The target was PqqA binding protein from Pseudomonadota. Its site comprised a group of β-strands with adjoining loops and a few helical residues.

Target sequence: MSAITRESVPALVPMFRFQWEAAQECHVLLYPEGMVRLSSSAGEILKRVDGDRSVADIVADLKAAFPGADLEQDVLNFLDQARANGWIRA

Starting minibinder, 92 residues: LVIRVPFNLEYIKTALKKLGEELKEAKEKGDGKKLIKKDKKFIKAVMKNLKKKWKKFSKKERKEIKKAVLKIFKKYGLEGIFEYEIDEVFDN

In silico complex, binder last:
Amino acid sequence: MSAITRESVPALVPMFRFQWEAAQECHVLLYPEGMVRLSSSAGEILKRVDGDRSVADIVADLKAAFPGADLEQDVLNFLDQARANGWIRA
Amino acid sequence: LVIRVPFNLEYIKTALKKLGEELKEAKEKGDGKKLIKKDKKFIKAVMKNLKKKWKKFSKKERKEIKKAVLKIFKKYGLEGIFEYEIDEVFDN
């Protein structure tokens, strides 16, 4: 499996659900065997994972939302880890 | 960075409340048949896992989980829809 690149188009693995959890004030990934509470940065990245946007598109959207941040390597590293965790496919 | 929550009472309440809310909203909008199908599939998967793990819970935990599940299903009008799953978990 090659590393995720700018051209990759990530999507959530089926049966994973990305949602805001008001009681915990964080985003979560729900799946039938449990859930994952996400940091705010992980939540912002996964919010933009839809199976249609490339990583380049995700990074561009994040830069527009958070001006001045140099985010690309952080996004690539996170998405590689999310794939290794079984949360996304790309 | 991330906190994993195992299959326990907290998880079950969180998942069923979220899906119950989604099913209620879809029913009120009258145009959510694909969403209803996905949410039902997810709830069935949760109930299947609950049946699989049922004997690993203590008597106290089983009582609390049963009370919570039935309360949530009643609140969102899901008792009839999931009658088979309810019976499979709680009547054995």

All structures and binding effects described here were computed rather than measured.

The first design combined Val2Ile with Phe42Pro. Binder Val2 had rested on target Val36 and Trp87, and Phe42, in the second helix, on target Met15, Arg17, Leu30, Tyr31 and Pro32. The pair likely made the binder looser than the start, which remained the running best. No reliable pose emerged; proline may have disturbed the helix, but the mutations were not separated.

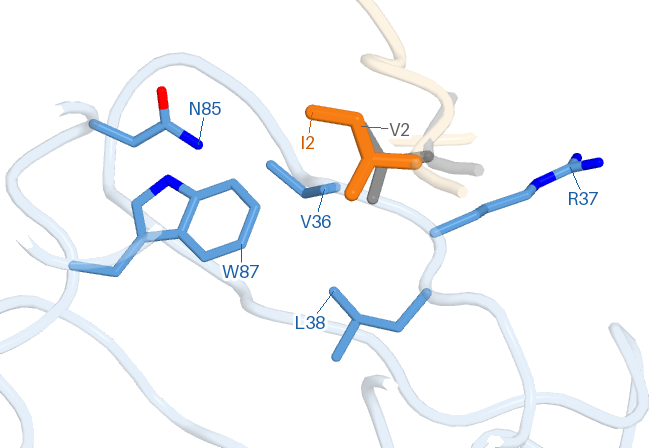
Val2Ile, with the old side chain gray, the new one orange, and target Val36, Arg37, Leu38, Asn85 and Trp87 blue. The close-ups each come from a single predicted structure, whose polar contacts are dashed; the text follows the consensus of the predictions, so the two can differ.

Ile3Thr and Asp39Ser altered a strand residue lying against target Arg37 and a second-helix residue salt-bridged to target Arg17. In this variant, the predicted interaction was preserved, and neither mutation was kept. Threonine retained the packing and backbone hydrogen bond with Arg37, whereas serine only grazed Arg17, suggesting that this bridge was dispensable here.

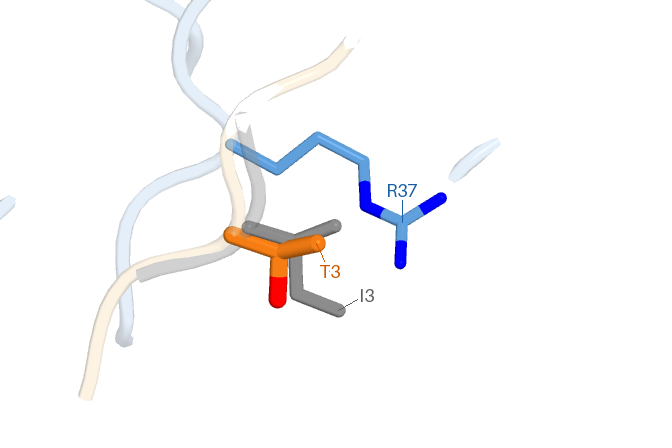
Ile3Thr beside target Arg37.

Asp39Glu lengthened that same acidic partner of target Arg17. With it, the binder was predicted to hold the target less firmly. The complex could not be modelled with confidence. Since serine had been tolerated, the longer side chain may have fitted poorly.

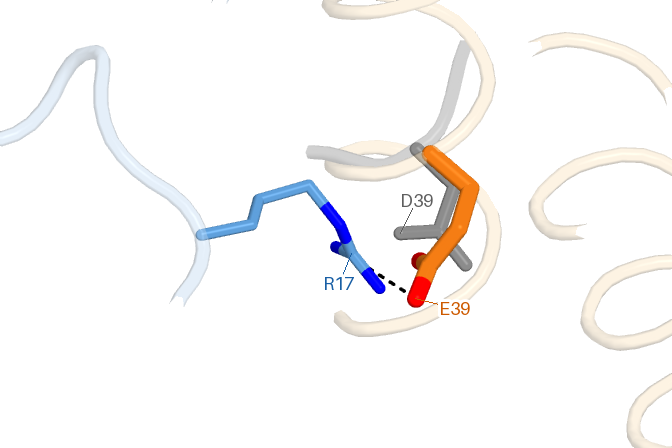
Asp39Glu beside target Arg17.

Leu1Ser and Phe7Arg changed two loop residues, the first backbone-bonded to target Ser39 and the second resting on target Pro32 and Glu33. For this pair, computed binding was much lower, and the pose was uncertain. Losing an aromatic ring against proline could have contributed, although neither mutation was tested alone.

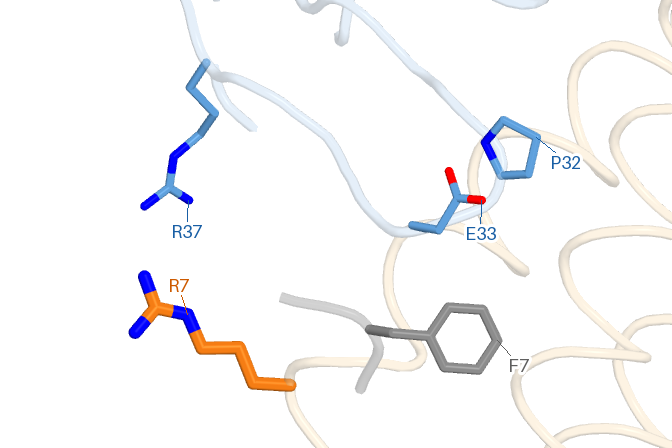
Phe7Arg, laid onto the earlier design's pose, with target Pro32, Glu33 and Arg37.

Glu22Tyr replaced a first-helix carboxylate that also paired with target Arg17. Against the running best, predicted binding was weaker. No dependable structure resulted, but a neutral, bulky ring presumably could not replace the charge pairing.

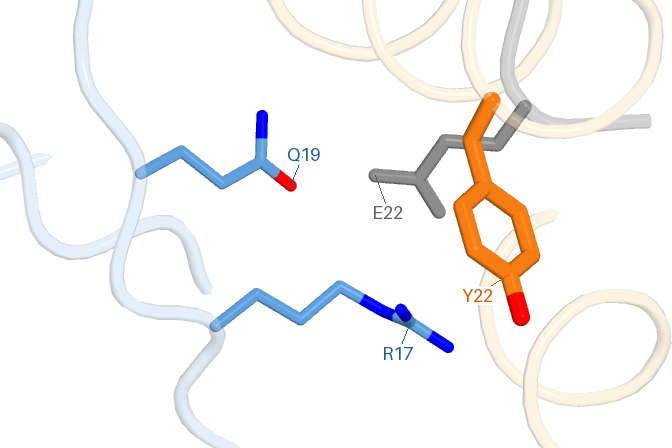
Glu22Tyr near target Arg17 and Gln19.

Tyr11Trp enlarged a first-helix residue that lay against target Leu30, Pro32, Gly34 and Met35 and hydrogen-bonded to the backbone of Tyr31 and Pro32. It amounted to a large downgrade in predicted binding. The binder could not be placed reliably; the indole was probably too large and lacked the hydroxyl for those bonds.

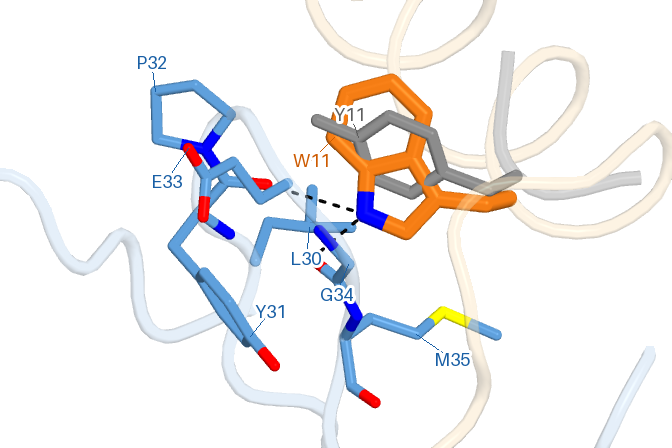
Tyr11Trp with target Leu30 through Met35.

Tyr11Ala instead removed the ring from that target patch. This likely made the binder far looser, again without a trustworthy pose. Together, the two substitutions suggested a need for tyrosine's particular shape and hydrogen bonding.

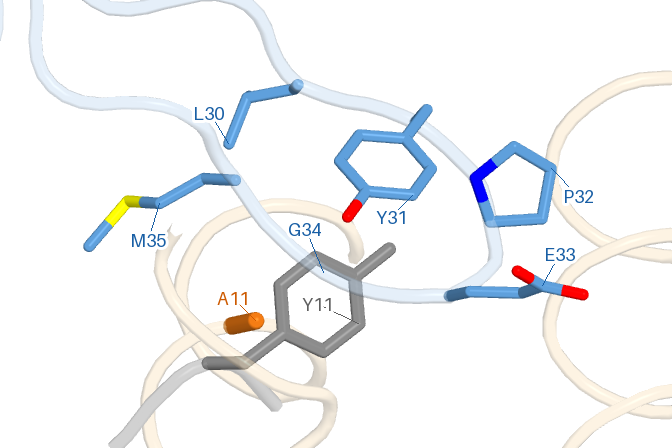
Tyr11Ala with target Leu30 through Met35.

Leu1Gly and Ile3Glu changed residues whose backbones bonded to target Ser39 and Arg37, respectively. In this variant, the modelled interaction was strengthened, and it became the running best. Binder Glu3 kept the strand pairing and added a salt bridge to Arg37, while Gly1 gained further hydrogen bonding to Ser39. Either could have helped, despite binder Phe42 losing contact with target Met15.

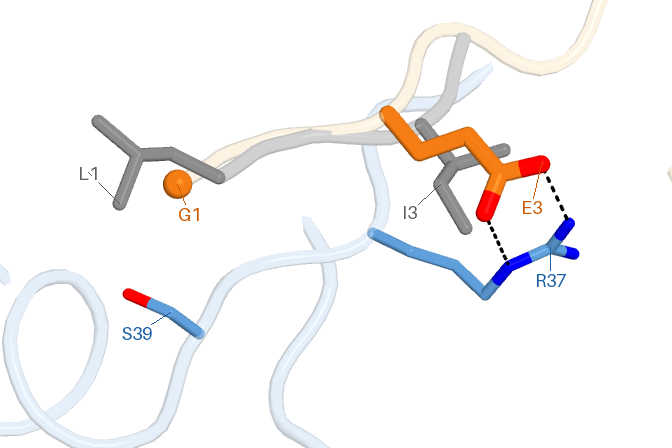
Ile3Glu and Leu1Gly with target Arg37 and Ser39.

Val2Gln put a longer, polar side chain where valine had touched target Val36 and Trp87. With it, the binder was expected to hold the target more firmly, and the mutation was carried forward. Glutamine lay against target Leu38 and Trp87 and hydrogen-bonded to Ser39, including its backbone, as binder Gly1 gave up its bonds there. Combining packing with a terminal amide probably suited this partly polar spot.

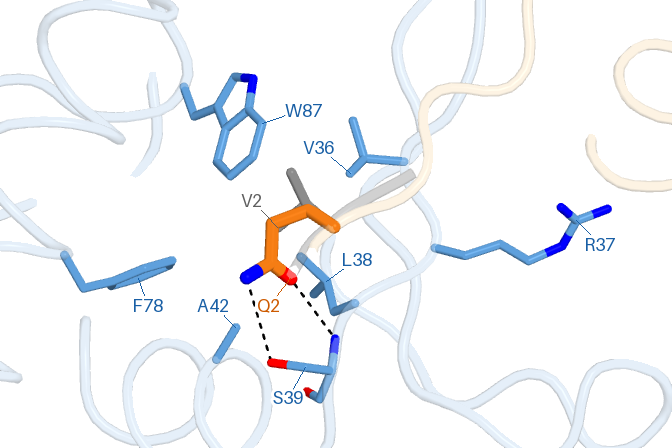
Val2Gln among target residues including Val36, Leu38, Ser39 and Trp87.

Lys18Leu removed a first-helix charge that, in the running best, lay against target Gln19. Predicted binding was much higher, and this design became the running best. Leucine only brushed target Gln19, Trp20, Val28 and Leu30, but other contacts shifted. Binder Phe7 gained a backbone hydrogen bond with target Glu33, binder Thr14 bonded to target Glu21, and binder Leu19 settled against target Gln19, although binder Glu3 lost its salt bridge. An uncharged side chain may have let the helix sit better on the target's strands.

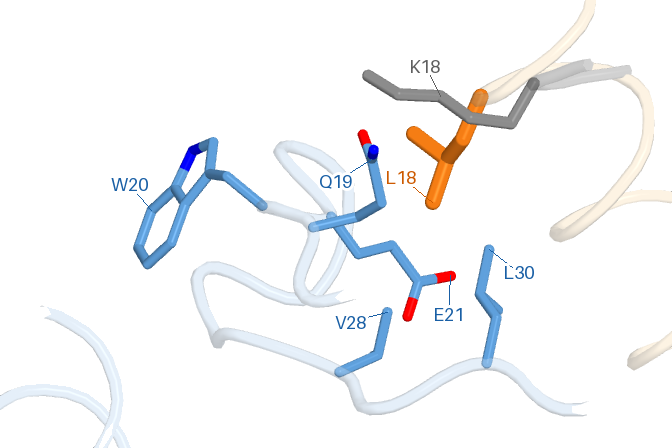
Lys18Leu with target Gln19, Trp20, Glu21, Val28 and Leu30.

Val5Tyr enlarged a strand residue that met target Met35 through both backbone and side chain. Compared with the running best, computed binding was far weaker. Tyrosine kept those contacts and hydrogen-bonded to target Arg37, but binder Thr14, Ala15 and Leu19 lost interactions with target Glu21, Leu30 and Gln19, respectively. Accommodating the ring may have displaced the first helix.

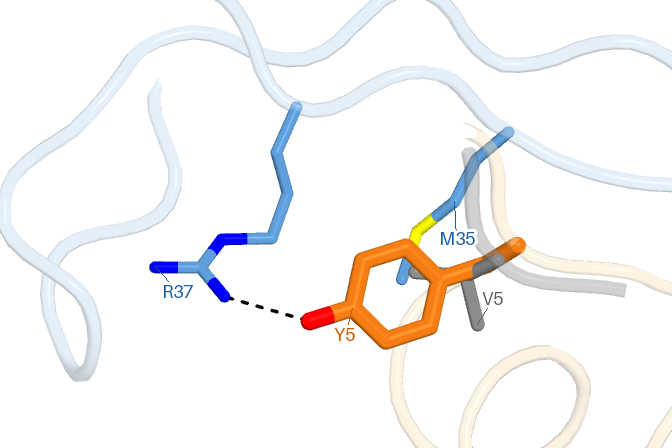
Val5Tyr with target Met35 and Arg37.

Lys38Glu reversed the charge of a second-helix residue whose backbone bonded to target Arg17. It was neutral for predicted binding and was not retained. Glutamate scarcely reached Arg17, suggesting that charge mattered little at this position.

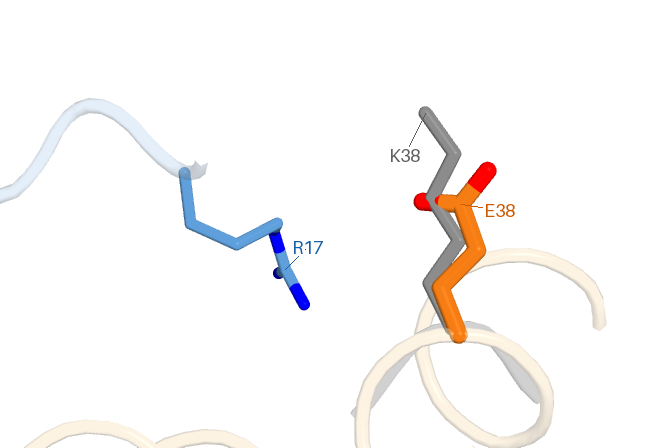
Lys38Glu beside target Arg17.

Tyr11Arg replaced the ring that now touched target Glu33, Gly34 and Met35 and still bonded to the backbone of Tyr31 and Pro32. It likely made the binder much looser. No convincing pose was obtained; like tryptophan and alanine, flexible, charged arginine apparently could not reproduce tyrosine's fit.

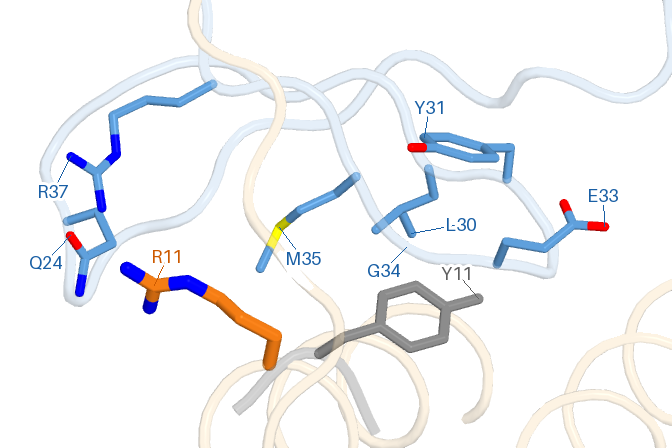
Tyr11Arg among target residues including Tyr31, Glu33, Gly34 and Met35.

Phe7Ile and Ala45Gly trimmed a loop residue contacting target Glu33 and a second-helix residue resting on target Pro32. In this variant, the predicted interaction was greatly weakened. Both replacements made only glancing contact with that target loop, and the backbone bond to Glu33 disappeared. Poorer coverage of the loop was a plausible cause, though each mutation's share was unresolved.

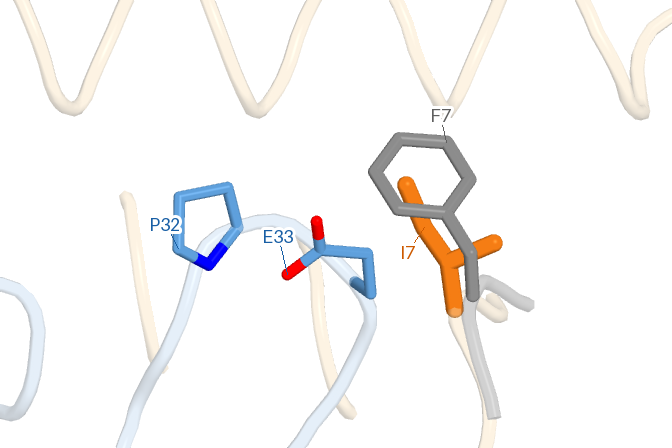
Phe7Ile with target Pro32 and Glu33.

Phe42Asn substituted a small amide for the ring spanning target Arg17, Leu30, Tyr31 and Pro32. With it, the modelled binder held the target far less firmly. Asparagine merely skimmed Arg17, and first-helix contacts were also lost, probably because a largely nonpolar patch was left unfilled.

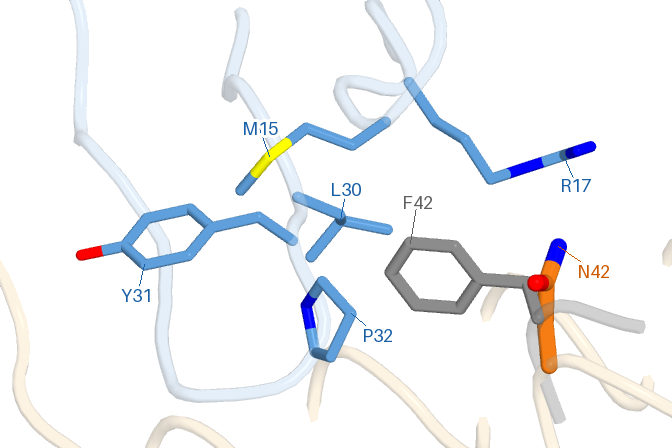
Phe42Asn with target Met15, Arg17, Leu30, Tyr31 and Pro32.

Glu3Asn and Leu18Ile changed the backbone partner of target Arg37 and the helix residue lightly touching target Gln19, Trp20, Val28 and Leu30. For this pair, predicted binding was steady, and the running best stood. Asparagine preserved the backbone bond, and isoleucine rested on target Gln19 and Glu21. This suggested that binder position 3 did not require a charge and that position 18 accepted either aliphatic residue.

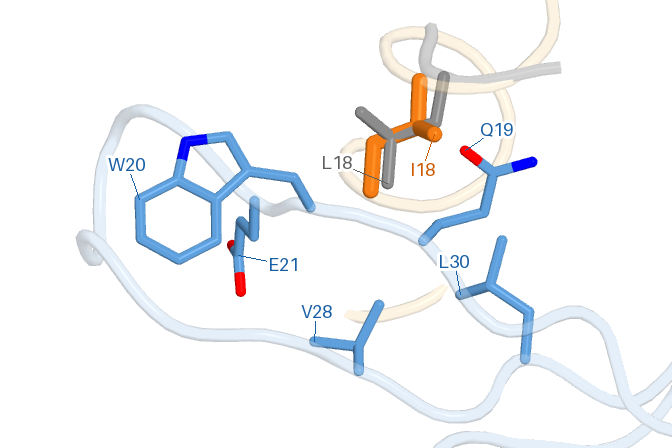
Leu18Ile with target Gln19, Trp20, Glu21, Val28 and Leu30.

Gln2Asn and Leu18Lys shortened the amide contacting target Leu38, Ser39 and Trp87 and restored lysine near target Gln19. Relative to the running best, expected binding was far weaker. Asparagine kept glutamine's contacts, and lysine lay on Gln19, but binder Thr14 lost its bond to target Glu21 and binder Leu19 left target Gln19 and Leu30. Lysine was the likelier cause, given the large effect of Lys18Leu alone.

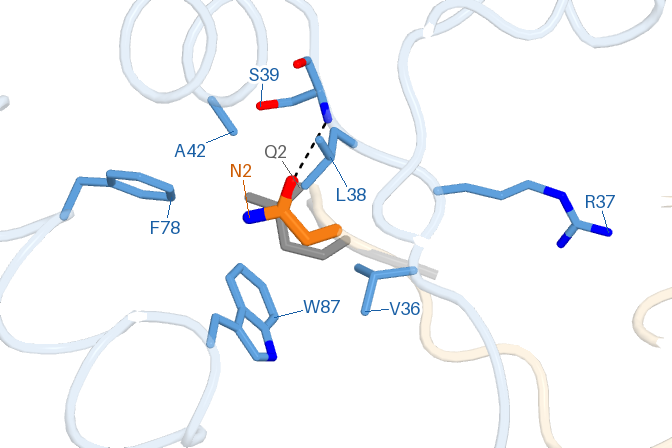
Gln2Asn among target residues including Leu38, Ser39 and Trp87.

The best design overall carried Leu1Gly, Val2Gln, Ile3Glu and Lys18Leu. Its interface was modelled with confidence, and it was predicted to bind far better than the start.

Final sequence: GQERVPFNLEYIKTALKLLGEELKEAKEKGDGKKLIKKDKKFIKAVMKNLKKKWKKFSKKERKEIKKAVLKIFKKYGLEGIFEYEIDEVFDN

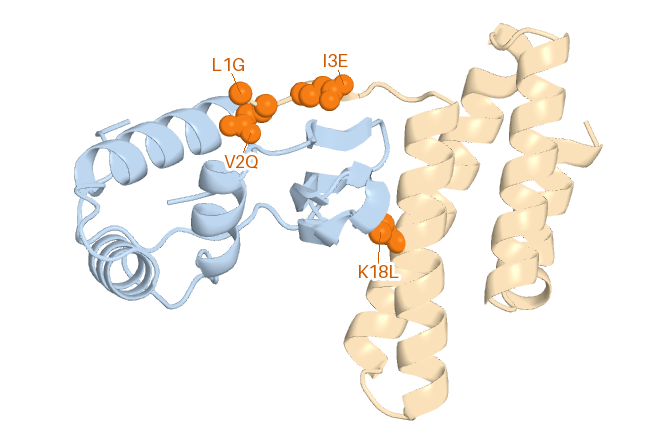
The final complex, with the target pale blue, the binder pale orange and side chains differing from the start as orange spheres.

Overall, the predictions favored a binder that paired a strand with target Met35 and Arg37 and enclosed the target segment from Leu30 to Met35. On the binder, this called for tyrosine at position 11, supplying both a ring and hydrogen bonds to the target backbone, and phenylalanine at 42, probably supported by Phe7 and Ala45. They also favored compact valine at 5, an aliphatic residue at 18, glutamine at 2 to reach target Ser39 and Trp87, and an acid at 22 facing target Arg17. Binder positions 3 and 38 were more permissive. The changes to avoid were replacement of Tyr11, loss of the Phe42 ring, lysine at 18, tyrosine at 5 or 22, and glutamate at 39.